Designing an antibody against a DUF4258 domain-containing protein

How can one antibody suit a surface that is basic in one place, acidic in another and greasy nearby? This site on a bacterial DUF4258 domain-containing protein combines a helix rich in basic residues, a cluster of aspartates and hydrophobic strands. Every structure and reported effect here comes from computational prediction, not measurement.

Target sequence: MHELNPEAAATFIRDILTDRHRGSISFTKHARKQMALRGYTTQDVIHILGSGMVMDKDLKPNGQLHCRVEGRDLDGDMGIVVTAILDESRLLVITVLGGT

Starting antibody Fv: VH: QVQLQESGPGLVKPSETLSLTCSISGVSVSILDNSWIRQSPGKGLEWIGYIPYGVGPFYNPSLKSRLTISVDTSKNQFSLKITSVTAADTAVYYCASMLLQGDEIKDYWGQGTPVTVSS VL: EIVLTQSPATLSVSPGGRASLSCRASQSNSRAISWYQQKPGQAPRLVIYGTSNRITDISPRFSGSRSGTDFNLTISRMQSGDFAVYFCQQLGAYTSTFGQGTKLEIK

HC and LC mark the antibody's heavy and light chains, and residues without either label belong to the target. Numbering is sequential along each chain. Initially, HC D33 pairs with K33, LC R31 pairs with D44, D73 and D75, and CDR-L3 hydrogen-bonds to R38. Each mutant is made from, and compared with, the best design so far, called the template.

1. Problem: LC G50 grazes A36 and L37, while LC L91 rests on L37 and R38 and makes a backbone hydrogen bond to R38. Does LC G50->D/LC L91->K damage the interface? Solution: Yes, predicted binding suffers greatly, and the template stays. No reliable pose emerges. Either charge may be poorly accommodated beside L37, and the lysine may repel R38.

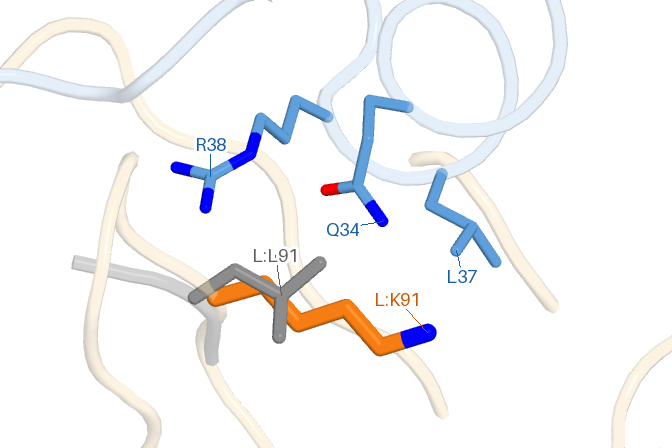
LC L91->K is laid onto the template's pose, with the old side chain gray, the new one orange, and target Q34, L37 and R38 blue. The close-ups each come from a single predicted structure, whose polar contacts are dashed; the text follows the consensus of the predictions, so the two can differ.

2. Problem: Framework residue LC Y49 lies against A36, and the LC G92 backbone hydrogen-bonds to R38. Would LC Y49->M/LC G92->E bind more weakly than the template, or more strongly? Solution: Much more weakly, by prediction, so neither is kept. The complex cannot be modelled confidently, leaving the responsible substitution unknown.

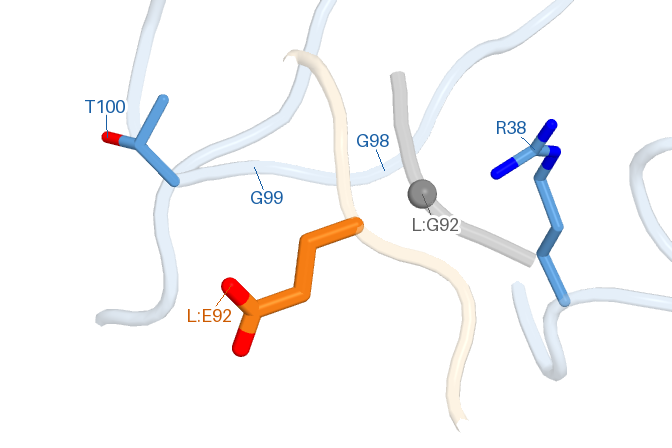
LC G92->E is shown with target R38, G99 and T100.

3. Problem: LC R31, in CDR-L1, bridges the aspartate cluster, contacts G39 and Y40, and hydrogen-bonds to the G39 backbone. Does LC R31->K make a weaker binder? Solution: Not weaker, just about equivalent in the prediction, and arginine stays. Lysine loses the hydrogen bond but retains the salt bridges and packing, suggesting that positive charge matters most here.

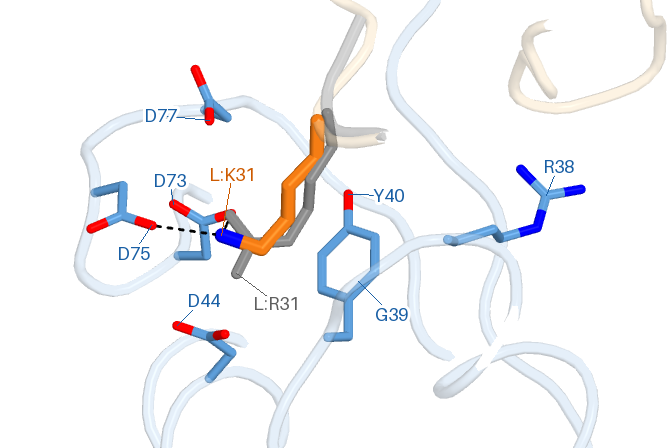
LC R31->K is shown with target Y40, D44, D73 and D75.

4. Problem: HC V55, in CDR-H2, skims H30 and I94, while LC A93, in CDR-L3, contacts T100 and pairs backbones with G99. Does HC V55->S/LC A93->V give better affinity? Solution: Yes, better predicted affinity, and this becomes the template. LC V93 nestles against G79, I80 and G98, while HC S55 only brushes R68 and L97. The pose shifts: HC I31 and HC D33 release K33, HC Y50 hydrogen-bonds to R38, HC P52 meets L97, and HC Y53 meets H30. Added hydrophobic packing may explain the gain, though this mutant cannot apportion credit.

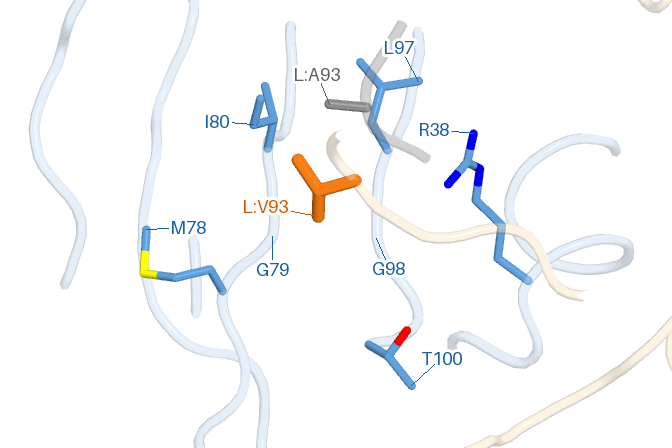
LC A93->V is shown with target G79, I80 and G98.

5. Problem: HC S55 sits at the fringe of R68 and L97. How does the reversal HC S55->V look for binding? Solution: Poor; predicted binding deteriorates sharply, so serine stays. Valine scarcely reaches I94, and the pose shifts, restoring some starting contacts but pulling CDR-H2 packing off I94 and L97. In this template, serine apparently supports the newer pose despite touching little itself.

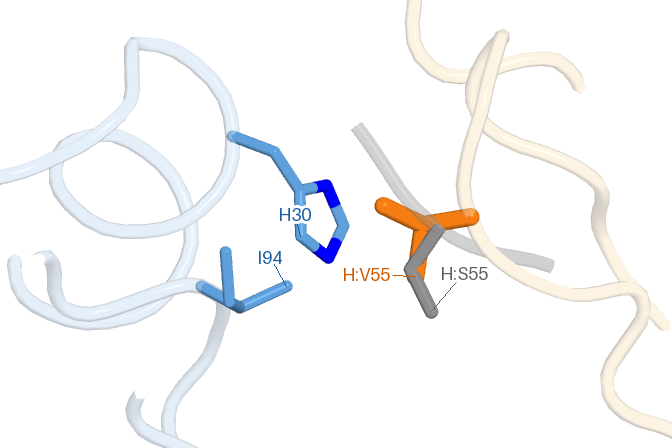
HC S55->V is shown near target H30 and I94, with the template laid onto the new pose.

6. Problem: LC G92 bonds to R38 through its backbone, and LC Y94 lightly touches E70, M78 and I80. Is LC G92->R/LC Y94->W expected to enhance or reduce affinity? Solution: It is expected to reduce it, and is dropped. Arginine forms salt bridges with D73, D75 and D77, and tryptophan lies on G98 and T100. These gains may not repay the lost R38 bond and lost packing on I80 and I94.

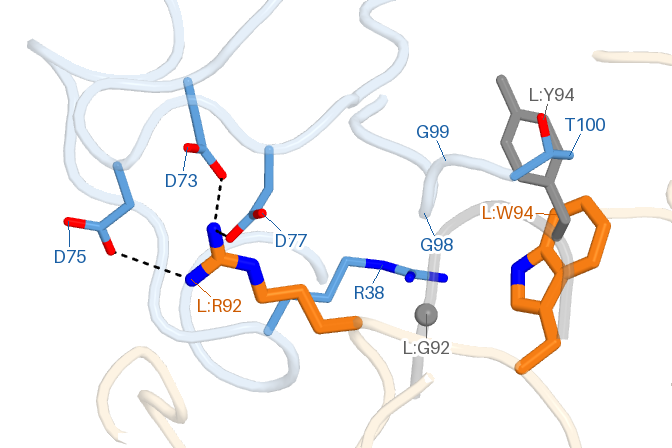
LC G92->R/LC Y94->W is shown with target R38, D73, D75, D77 and T100.

7. Problem: LC V93 fits against G79, I80 and G98. Does LC V93->I damage the interface? Solution: Yes, modelled binding suffers badly, and valine stays. Isoleucine contacts M78, I80 and G98, while HC Y53 leaves I94. The extra carbon may strain a snug fit, although such modest contact changes hardly explain so large a loss.

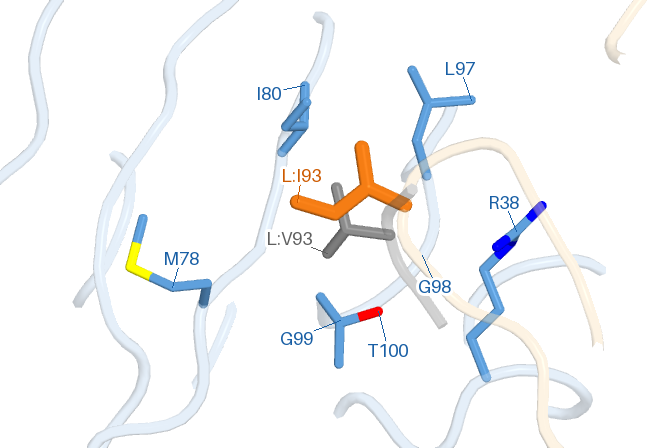
LC V93->I is shown with target M78, I80 and G98.

8. Problem: HC D103, in CDR-H3, makes a salt bridge with K29 and a backbone hydrogen bond to K33, while LC S34 grazes L37. Would HC D103->R/LC S34->V bind more weakly or more strongly? Solution: Far more weakly, as computed, so the template stands. Arginine finds no lasting partner, valine still only grazes L37, and a shifted pose loses CDR-H2 contacts with R38, I94 and L97. Charge reversal beside the target's lysines is a plausible cause, though it is not tested alone.

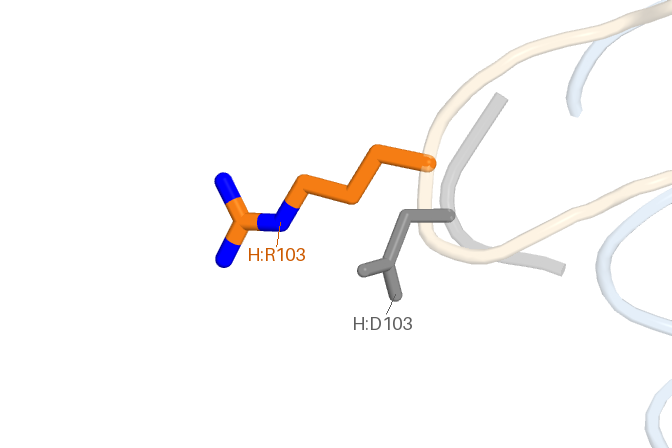
HC D103->R is shown with the template laid onto the new pose and no target residue close enough to draw.

9. Problem: In CDR-H2, HC Y53 lies across H30 and I94, and HC F58 covers I80 and L97. Does HC Y53->R/HC F58->I make a weaker binder? Solution: Yes, a much weaker one is predicted, and it is discarded. There is no dependable pose to inspect, but removing both aromatic rings may leave the hydrophobic strands poorly covered.

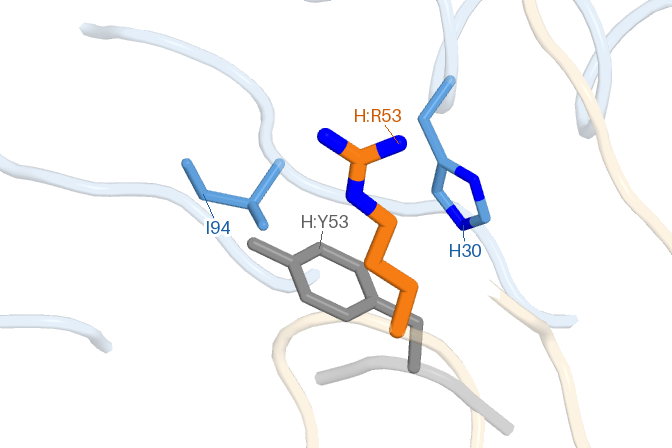
HC Y53->R is shown with target H30 and I94.

10. Problem: HC Q101, in CDR-H3, leans on H30. Does HC Q101->N give better affinity than the template has? Solution: Yes, computed affinity improves, and asparagine joins the template. It only brushes K29 and H30, so no new contact explains the gain. Perhaps the shorter amide lets the loop settle more easily beside the helix.

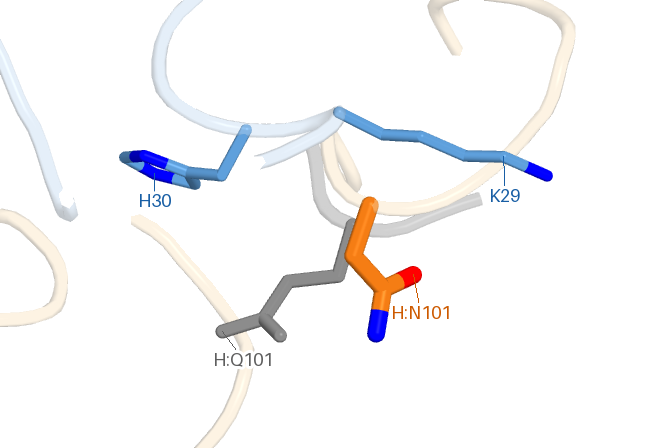
HC Q101->N is shown with target K29 and H30.

11. Problem: HC Y50 hydrogen-bonds to R38, and HC S55 just reaches L97. How does HC Y50->I/HC S55->R look for binding? Solution: Poor; modelled binding deteriorates, and neither is kept. Arginine reaches V82, but isoleucine makes no stable contact and HC P52 leaves L97. Losing the tyrosine's bond to R38 probably contributes, since an isoleucine side chain cannot hydrogen-bond.

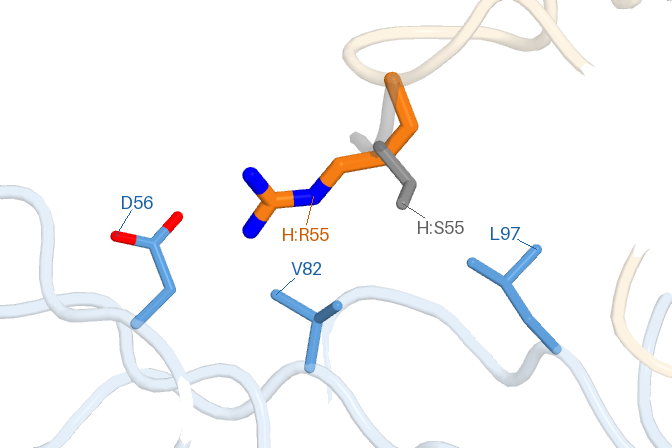
HC S55->R is shown with target D56, V82 and L97.

12. Problem: LC G50, in CDR-L2, skims A36 and L37, and LC Q90, in CDR-L3, contacts T100. Is LC G50->I/LC Q90->T expected to enhance or reduce affinity? Solution: It is expected to reduce it greatly, and the template stays. No trustworthy pose results. Isoleucine may crowd the helix where glycine fits, but the threonine could also be responsible.

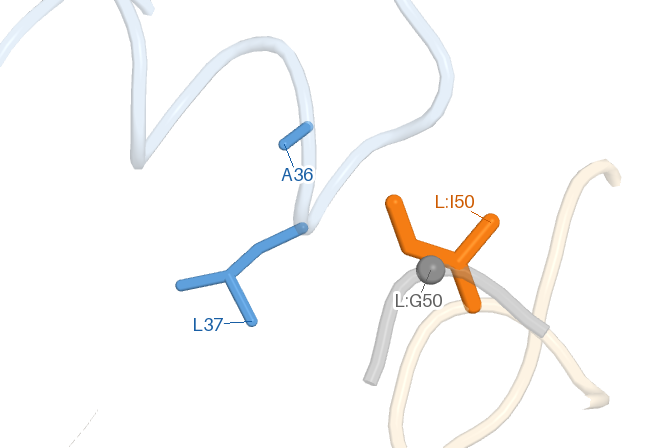
LC G50->I is shown with target A36 and L37.

13. Problem: LC N29, in CDR-L1, touches and hydrogen-bonds to D77. Does LC N29->K damage the interface? Solution: No, predicted binding roughly holds, and the template keeps asparagine. Lysine still touches D77 and trades the hydrogen bond for a salt bridge. The cost of stripping water from the charges may offset their attraction.

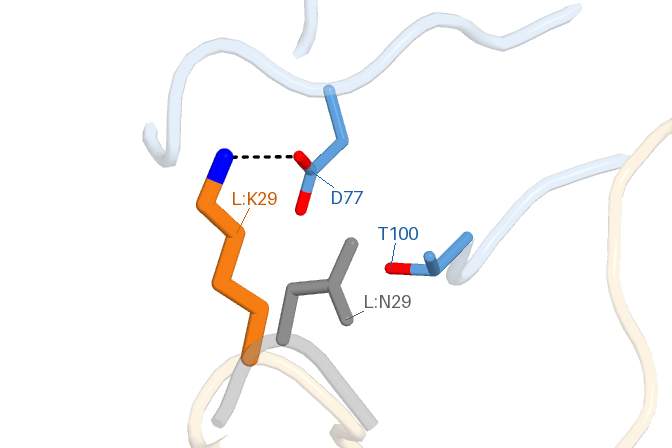
LC N29->K is shown with target D77 and T100.

14. Problem: LC Y94, in CDR-L3, makes glancing contact with E70, M78 and I80. Would LC Y94->M bind more weakly or more strongly? Solution: More weakly, by prediction, so tyrosine stays. Methionine holds no persistent contact, suggesting that a rigid ring occupies this edge better than a flexible chain.

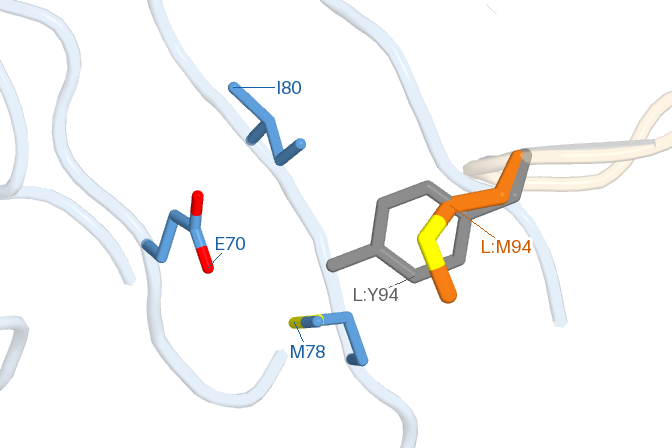
LC Y94->M is shown with target E70, M78 and I80.

15. Problem: HC S55 still only brushes L97. Does HC S55->V make the present template a weaker binder? Solution: Not weaker; it is predicted to be stronger, in fact, and becomes the template. Valine now sits against L97, a natural hydrophobic match, although LC V93 loses G98. The same substitution fares badly in mutant 5, which differs only in having HC Q101. Asparagine there apparently lets valine add packing without upsetting the pose.

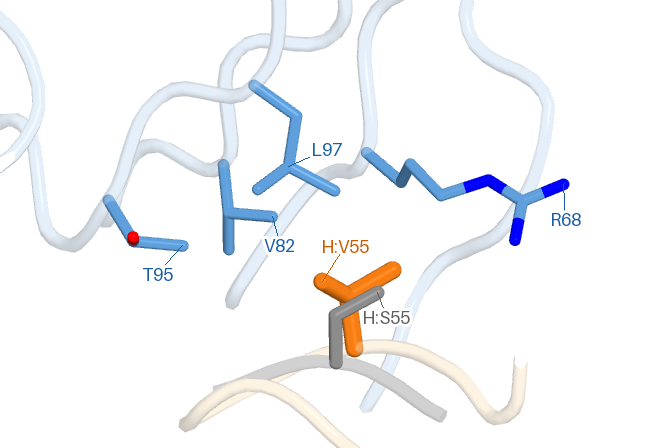
HC S55->V is shown with target R68, V82, T95 and L97.

16. Problem: HC Y53 rests on H30 and I94, and HC V55 on L97. Does HC Y53->G/HC V55->S give better affinity? Solution: No, far poorer predicted affinity, and the template stands. Neither new residue holds on to the target, and HC Y50 and LC A32 both lose R38. Stripping packing surface from CDR-H2 probably loosens the wider interface, though each substitution's share is unknown.

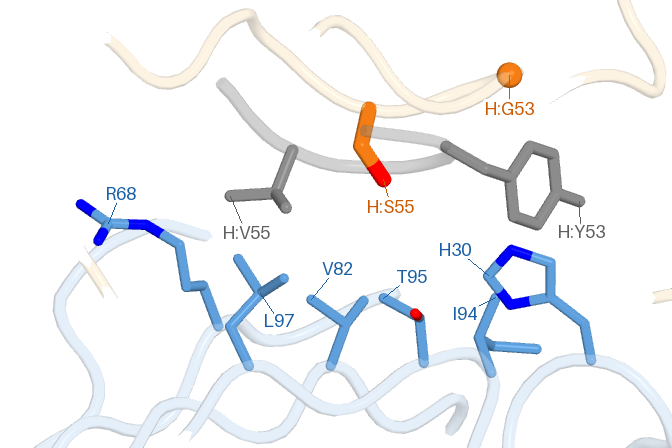
HC Y53->G/HC V55->S is shown with target H30, I94 and L97.

The best design overall is mutant 15, which has a confidently modelled interface and is predicted to bind far better than the start. It carries HC Q101->N/LC A93->V, with HC position 55 back at its original valine.

Final sequence: VH: QVQLQESGPGLVKPSETLSLTCSISGVSVSILDNSWIRQSPGKGLEWIGYIPYGVGPFYNPSLKSRLTISVDTSKNQFSLKITSVTAADTAVYYCASMLLNGDEIKDYWGQGTPVTVSS VL: EIVLTQSPATLSVSPGGRASLSCRASQSNSRAISWYQQKPGQAPRLVIYGTSNRITDISPRFSGSRSGTDFNLTISRMQSGDFAVYFCQQLGVYTSTFGQGTKLEIK

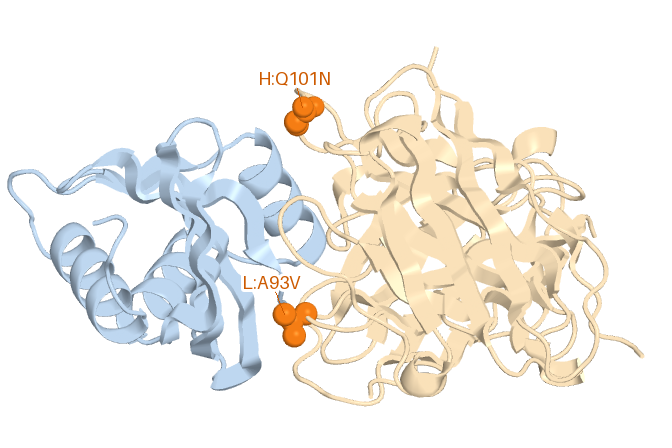
The whole final complex shows the target in pale blue, the antibody in pale orange, and the side chains that differ from the start as orange spheres.

What does this target want from a binder? On its hydrophobic strands, the predictions favor rings and compact nonpolar side chains: HC P52, HC V55 and HC F58 on L97, HC Y53 between I94 and the helix's H30, and LC V93 and LC Y94 on I80. Valine at HC position 55 gains over serine only alongside HC N101, so a rejected substitution can deserve another try once the template changes.

Along the helix, the favored design lays HC M98, HC L100, HC I105 and LC Y49 against L37, hydrogen-bonds to R38 through HC Y50 and the LC G92 backbone, and offers acidic HC D103 to K29. The aspartate cluster accepts arginine or lysine at LC position 31, and D77 accepts asparagine or lysine at LC position 29.

The predictions disfavor isoleucine at LC position 93 and methionine at LC position 94. Paired substitutions also warn, less specifically, against removing the CDR-H2 aromatics, reversing the charge of HC D103, enlarging LC G50, or putting charges at LC positions 91 and 92, even when new salt bridges result.